The target was an ArsR family transcriptional regulator from a Candidatus Woesearchaeota archaeon. Its site combined a largely nonpolar helix face with a short strand and the loops nearby.

Target sequence: MKIKNIIVEIKPLKDVLKEAAGVMEEIKKGRPVKPKEGLSFGSVESFREFFTPRRIELLKVIKHKQPGSIYKLAKLTNRDFKSVAVDINILEKYGLIDTKKVSVNGGYKIKPVFDCDKLRVDIAM

Starting minibinder, 67 residues: QKKYMQFPHKNVTKEEIEMMKKLLKDVSEIDKKSKKLVEEGKITKDGADYLNSLKTSLENLLAAQNQ

A model of the two together, with the target as the first chain:
């Protein structure tokens, strides 16, 4: 609970779906389960396309600098706002970060949140 | 609220799409009932959260295959 790790798997989608179906059957029986949290990719290429150096840098800056807005994050990373916003949307869609609306006069700012210590990569050989 | 394994796969085959559709149908049926099943003690809260996360992950992956 205090140390949060995200598991990244690289393995065939068929195996992921079979595993998920198995977990669903255990849940239907009322059994306790400890399902994995993270992402699964079908190839190393897909993994590299998702976890680009720029996206990894964003995650590190979010964790360590805790910027109050996407605008500040873009400035801290020396990237244009639109490019950073696209990355933030993707990272949030897949559960790597959360965003919070922070109220300001006349509107709000979007604060990114990332509270993960390690990304662990398991590659099915 | 809680997200489990996400599947940002690309270039999914037609066979895999059919597997996902079958699983999505099954998980969606249970997800509709999950709140009541938890209240009745028939499944755990963690199980219900997993089913909802699995449903969302399958929906996202299938949507990504459209253009």
């Amino acid at each position: 609970m205090k140390i949060k790790n995200i598991i990244v798997e690289i393995k065939p989608l068929k195996d992921v779906l079979k595993e998920a179906a198995g977990v669903m059957e255990e849940i239907k029986k009322g059994r306790p389960v400890k399902p994995k949290e993270g992402l699964s990719f079908g190839s190393v290429e897909s993994f590299r396309e998702f976890f680009t150096p720029r996206r990894i840098e964003l995650l590190k800056v979010i964790k360590h600098k805790q910027p109050g807005s996407i605008y500040k994050l873009a400035k801290l990373t020396n990237r244009d706002f639109k490019s950073v916003a696209v990355d933030i949307n993707i990272l949030e869609k897949y559960g790597l970060i959360d965003t919070k609306k922070v109220s300001v006069n006349g509107g709000y700012k979007i604060k990114p949140v990332f509270d993960c210590d390690k990304l662990r990569v398991d590659i099915a050989m | 609220q809680k997200k489990y394994m996400q599947f940002p796969h690309k270039n999914v085959t037609k066979e895999e799409i059919e597997m996902m559709k079958k699983l999505l149908k099954d998980v969606s049926e249970i997800d509709k009932k999950s709140k009541k099943l938890v209240e009745e003690g028939k499944i755990t809260k963690d199980g219900a959260d997993y089913l909802n996360s699995l449903k969302t992950s399958l929906e996202n992956l299938l949507a990504a295959q459209n253009q």

The binder's two helices lay against the target helix running from L13 to K28, while its N-terminal loop followed target residues P35 to G42, which included the strand. Nothing was tested at the bench; every structure and every effect on binding was a model's prediction. Each trial was built on, and compared with, the incumbent, the best design up to that point.

Trial 1 was E15M, in the binder's first helix, and I'd call it neutral for predicted binding. The glutamate had rested against target K14 and formed a salt bridge with it. Methionine, having no charge, only grazed that lysine, and binder P8 also lost contact with target F50. The salt bridge seemed to be worth little, as is common where water competes for both charges. E15 stayed.

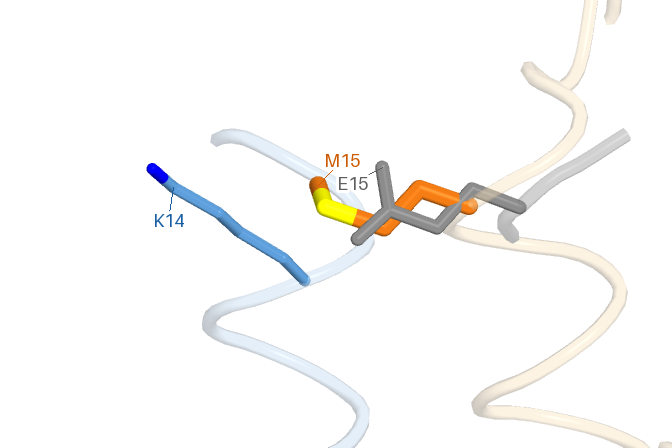
E15M beside target K14, with the old side chain in gray, the new one in orange and the target residue in blue. Only one of the repeated predictions is pictured each time, with dashes for its possible hydrogen bonds; the text follows the consensus of the predictions, so the two can differ.

Trial 2 combined Q6M in the binder's loop, E16M and V27I in its first helix, and G47R in its second. In simulations of the complex, this variant was predicted to bind about as favorably as the incumbent. M6 touched target V16, giving up the glutamine's contact with target Y94 and its backbone hydrogen bonds to G38 and S40. The loop appeared to shift: binder K3 left target E92 and K93 to pair with G38, and binder Y4 traded target P35 for V16 and K36.

In the helices, M16 reached target K14 and L17 as well as L13, I27 made less contact with target M24 than valine had, and R47 settled against target I27. Gains may have offset losses, but the individual effects could not be separated. None of the changes was kept.

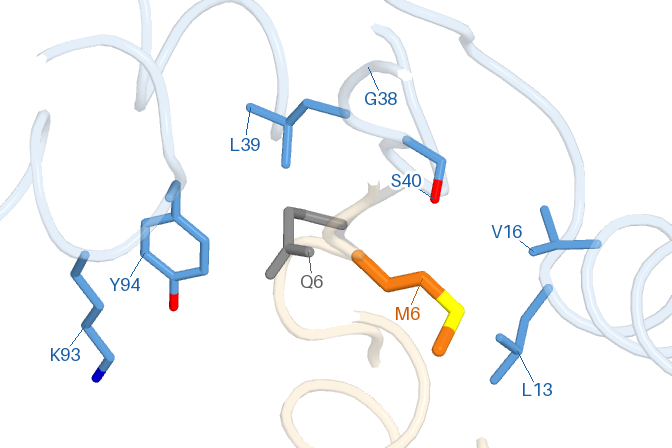
Q6M with nearby target residues, including V16, G38, S40 and Y94.

Trial 3 made the loop change H9Y, which was predicted to boost binding. The histidine had sat against target L13, S40 and F41, hydrogen bonding to S40 and G42. Tyrosine kept that packing and extended it to G42, while exchanging the old hydrogen bonds for one to the backbone of target K11. Binder P8 lost its contact with target F50. A plausible reading was that the larger ring filled the space better and carried its hydroxyl to a backbone group beyond histidine's reach. H9Y was carried forward.

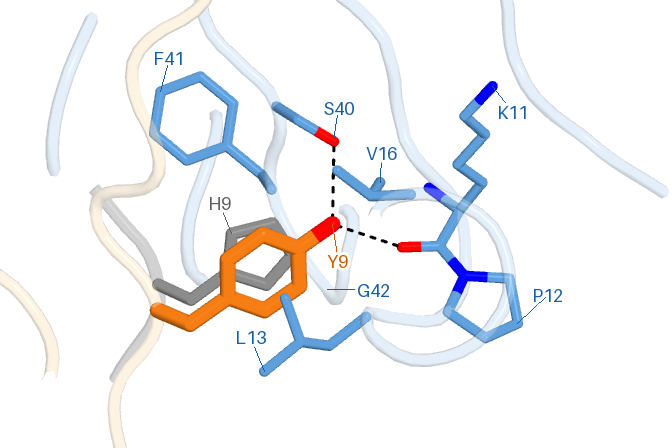
H9Y among target K11, L13, S40, F41 and G42.

Trial 4 was P8A, next door in the loop, and I'd call it a winner for predicted binding. Proline had touched target L39, F41 and Y94. Alanine let go of Y94 but gained a backbone hydrogen bond with target S40. Its neighbors added bonds too, from the backbone of binder Q6 to target S40 and from binder Y9 to the backbone of target F41. Proline has no backbone NH to donate, so replacing it probably let the loop pair more fully with the target strand. P8A joined the incumbent.

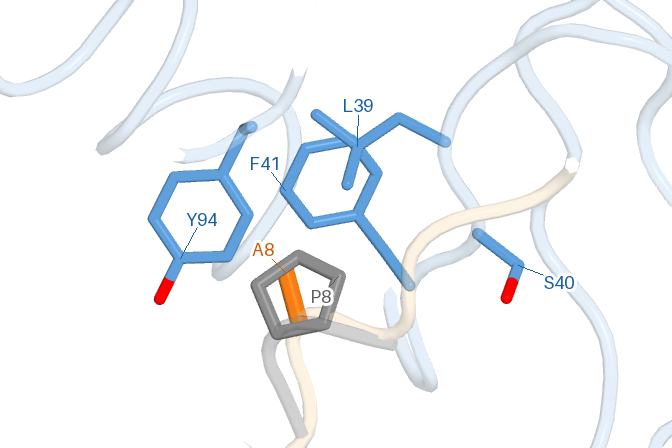
P8A with target L39, S40, F41 and Y94.

Trial 5 placed L54Q in the binder's second helix. The modelled variant bound less favorably than the incumbent. Leucine had nestled against target A20, whereas glutamine hardly met it. Alanine offers only a methyl group there, so a polar amide was likely a poor substitute for hydrophobic cover. New contacts from binder M5 to target E9 and S40 evidently did not make up the difference, and L54 stayed.

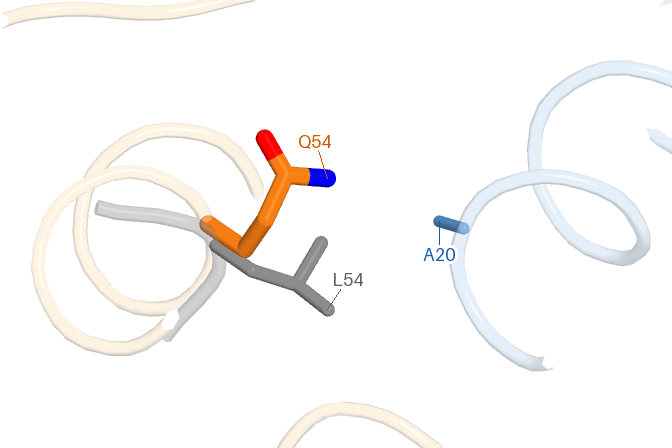
L54Q opposite target A20.

Trial 6 tested G47K, also in the second helix, which did not appreciably alter computed binding. Glycine had only skimmed target I27 and V33, and the long lysine side chain lay against both. Binder I43 lost its own contact with target I27, however, so one piece of packing may simply have replaced another. The incumbent stood.

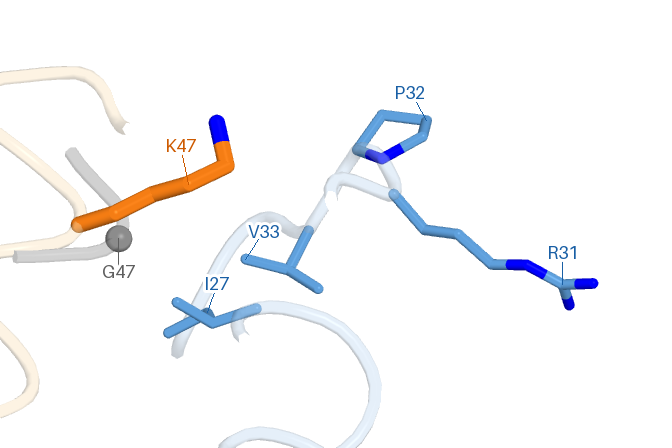
G47K near target I27, R31, P32 and V33.

Trial 7 was E15L, in the first helix, and on the prediction I'd call it neutral. Leucine lost the salt bridge to target K14 and found no lasting contact of its own. Binder E16 also came away from K14, and a hydrogen bond from the backbone of binder Q6 to target S40 disappeared. Together with E15M, this suggested that position 15 neither needed its charge nor profited from a hydrophobic side chain. The change was dropped.

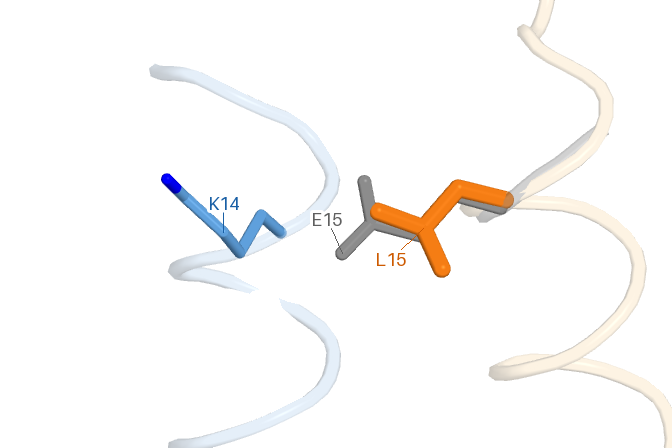
E15L beside target K14.

Trial 8 returned to the loop with A8V. In simulation, the variant's computed binding was about as favorable as the incumbent's. Valine preserved the backbone hydrogen bond with target S40 and the contact with F41, and touched Y94 in place of L39. Binder M5 gained contact with target S40, while binder Q6 lost a hydrogen bond to it. The extra bulk seemed to add little once the backbone at position 8 could pair with the strand. A8 stayed.

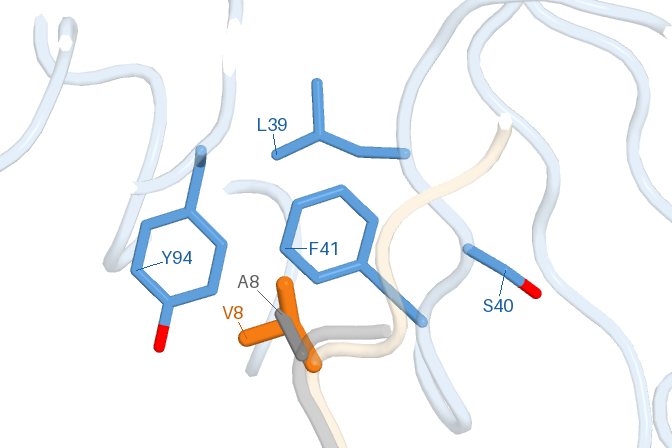
A8V with target L39, S40, F41 and Y94.

Trial 9 introduced N60D in the second helix, which left predicted binding about the same. Although N60 had touched target K93 in the starting design, it had no persistent contact in the incumbent, and neither did aspartate. The new negative charge thus found no partner. Binder K3 gained a hydrogen bond to the backbone of target K93 without evident benefit, and the change was not kept.

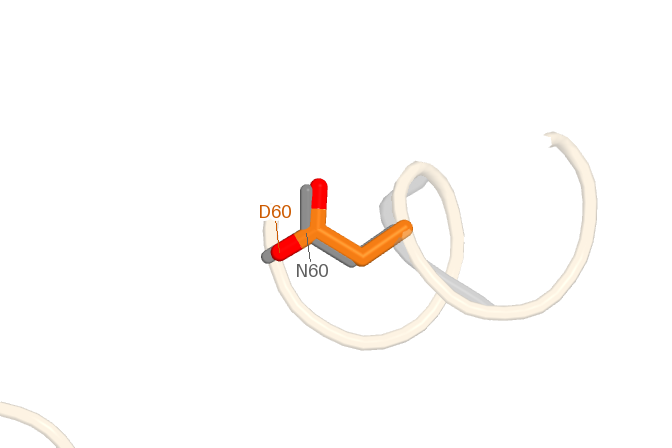
N60D, with no target residue close enough to be drawn.

Trial 10 was E59K, a charge reversal in the same helix, and I'd call it neutral for modelled binding. Neither glutamate nor lysine engaged the target in any sustained way, which probably explained why the sign of the charge mattered so little. E59 stayed.

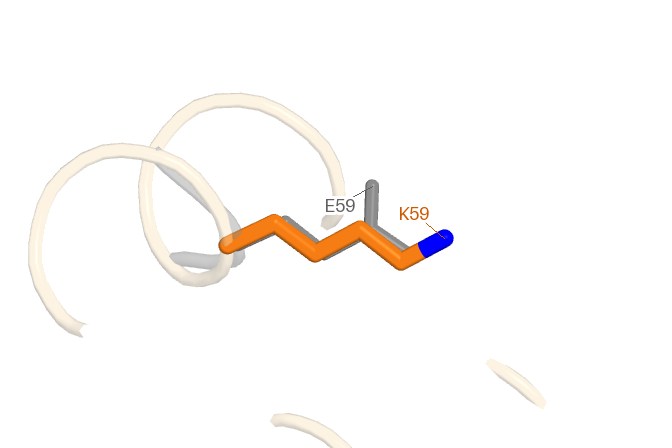
E59K, with no target residue near enough to show.

Trial 11 combined M5Q in the loop, M20I in the first helix, and G47K and N52K in the second. In simulations of the complex, this variant was predicted to bind more favorably than the incumbent. Q5 retained methionine's packing and backbone pairing with target K36 but lost G38 and L39. I20 met target L17 as methionine had, and position 52 remained out of steady contact. K47 stretched across target I27, V33 and P35 and hydrogen bonded to the backbone of V33.

Elsewhere, binder K3, Q6 and Y50 gained contacts with target K93, L39 and K36, respectively. Binder A8 and I43 lost theirs with target L39 and I27, and binder Y9 lost its hydrogen bond to target F41. Lysine's long nonpolar stem and polar tip appeared to suit its surroundings at position 47, but G47K alone had been neutral, so the gain could be credited only to the combination. All four changes were carried forward.

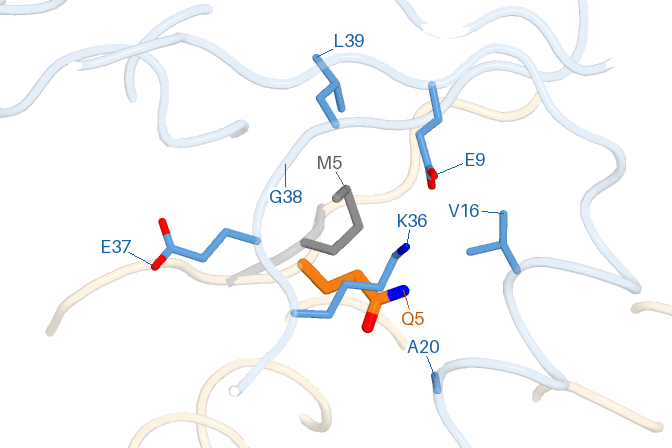
M5Q with nearby target residues, including E9, K36, G38 and L39.

Trial 12 made the loop change A8S, with no clear effect on computed binding. Serine kept the backbone bond with target S40 and the contact with F41, and added Y94, while binder K47 lost target P35. Alanine, valine and serine had now behaved alike, supporting the idea that a free backbone NH mattered more here than the side chain. A8 was retained.

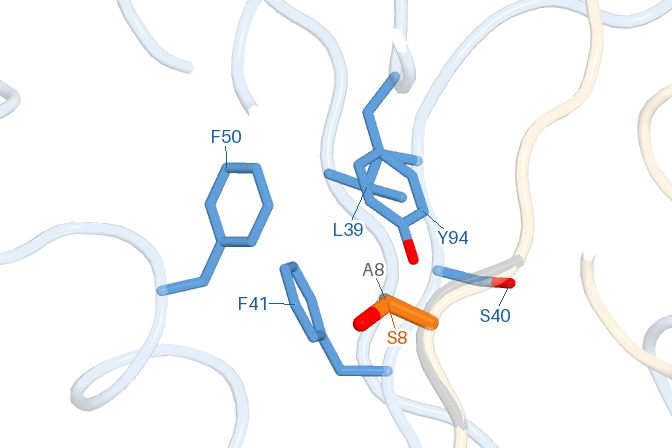
A8S with target L39, S40, F41, F50 and Y94.

Trial 13 was E16Q, in the first helix, and I'd call it neutral for predicted binding. Glutamine stayed against target L13 but lost K14. Binder E15 also lost its packing and salt bridge with K14, and binder M19 parted from target K18. Once again, contact with target K14 looked dispensable. The incumbent was unchanged.

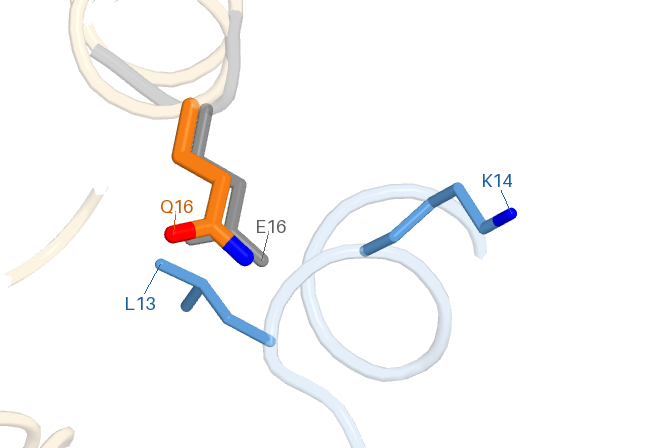
E16Q beside target L13 and K14.

Trial 14 put Y4R near the binder's N terminus. The modelled variant bound about as favorably as the incumbent. Tyrosine had leaned on target P35 and E37, whereas R4 made a backbone hydrogen bond with target G38. Binder K2 lost its salt bridge to target E37, and binder Q5 its backbone bond to target K36, while binder A8 and L51 picked up target L39 and M24, respectively. This end of the loop seemed able to adopt different arrangements of similar worth. Y4 stayed.

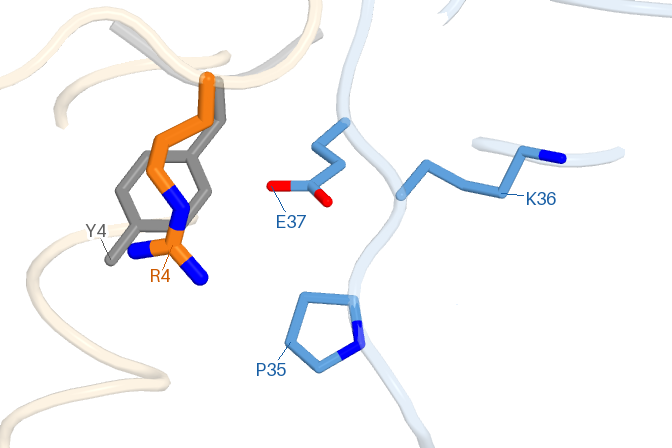
Y4R near target P35, K36 and E37.

Trial 15 tested Y9V in the loop, which was predicted to reduce binding sharply. In the incumbent, tyrosine lay against target L13, S40, F41 and G42 and hydrogen bonded to the K11 backbone and, by this stage, to S40. Valine kept only the contacts with L13 and F41. Binder Q6 also lost a hydrogen bond to target S40, and binder K47 and L54 came away from target P35 and A20. A short branched side chain has neither the ring's reach nor its hydroxyl, and the distant losses suggested that Y9 helped seat the whole binder. The change was discarded.

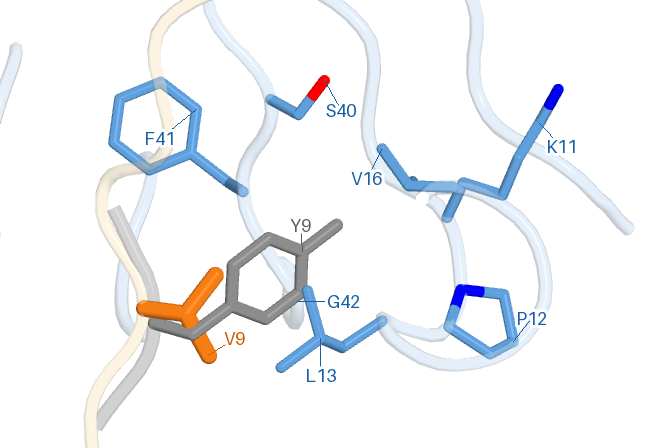
Y9V among target K11, L13, S40, F41 and G42.

Trial 16 was K10R, also in the loop, and I'd call it neutral for computed binding. Lysine and arginine each formed a salt bridge with target E49, so either positive group apparently served. K10 stayed.

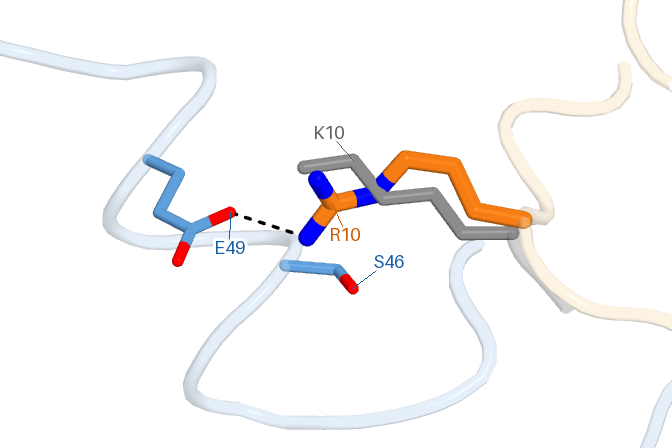
K10R near target S46 and E49.

The best design overall was the one from trial 11, carrying M5Q, P8A, H9Y, M20I, G47K and N52K. It was predicted to bind far better than the start, and its interface was modelled with confidence.

Final sequence: QKKYQQFAYKNVTKEEIEMIKKLLKDVSEIDKKSKKLVEEGKITKDKADYLKSLKTSLENLLAAQNQ

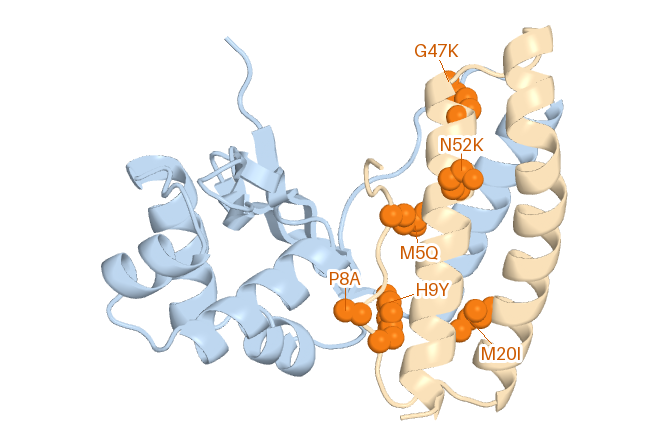
The whole final complex, with the target in pale blue, the binder in pale orange and the side chains that differ from the start as orange spheres.

The predictions favored a binder loop that paired its backbone with target K36, G38 and S40. Binder position 9 did best with tyrosine, whose ring lay against target L13 and F41 within hydrogen-bonding reach of the K11 backbone. Position 8 appeared to need a backbone NH for target S40, with alanine, valine and serine serving about equally. Along the target helix, leucine was favored over glutamine at binder position 54, opposite target A20. Binder M19, I20, L23, V27, I30, Y50, L51 and L61 completed that largely hydrophobic face, though none was tested alone. Lysine at position 47 was favored only together with M5Q, M20I and N52K.

The choices to avoid, on these predictions, were proline at position 8, a polar side chain such as glutamine at 54 and, above all, a short one such as valine at 9. The substitutions tried at binder positions 4, 10, 15, 16, 59 and 60 made little predicted difference, which suggested that this target rewarded backbone pairing and a close aromatic and nonpolar fit more than adjustments to charge.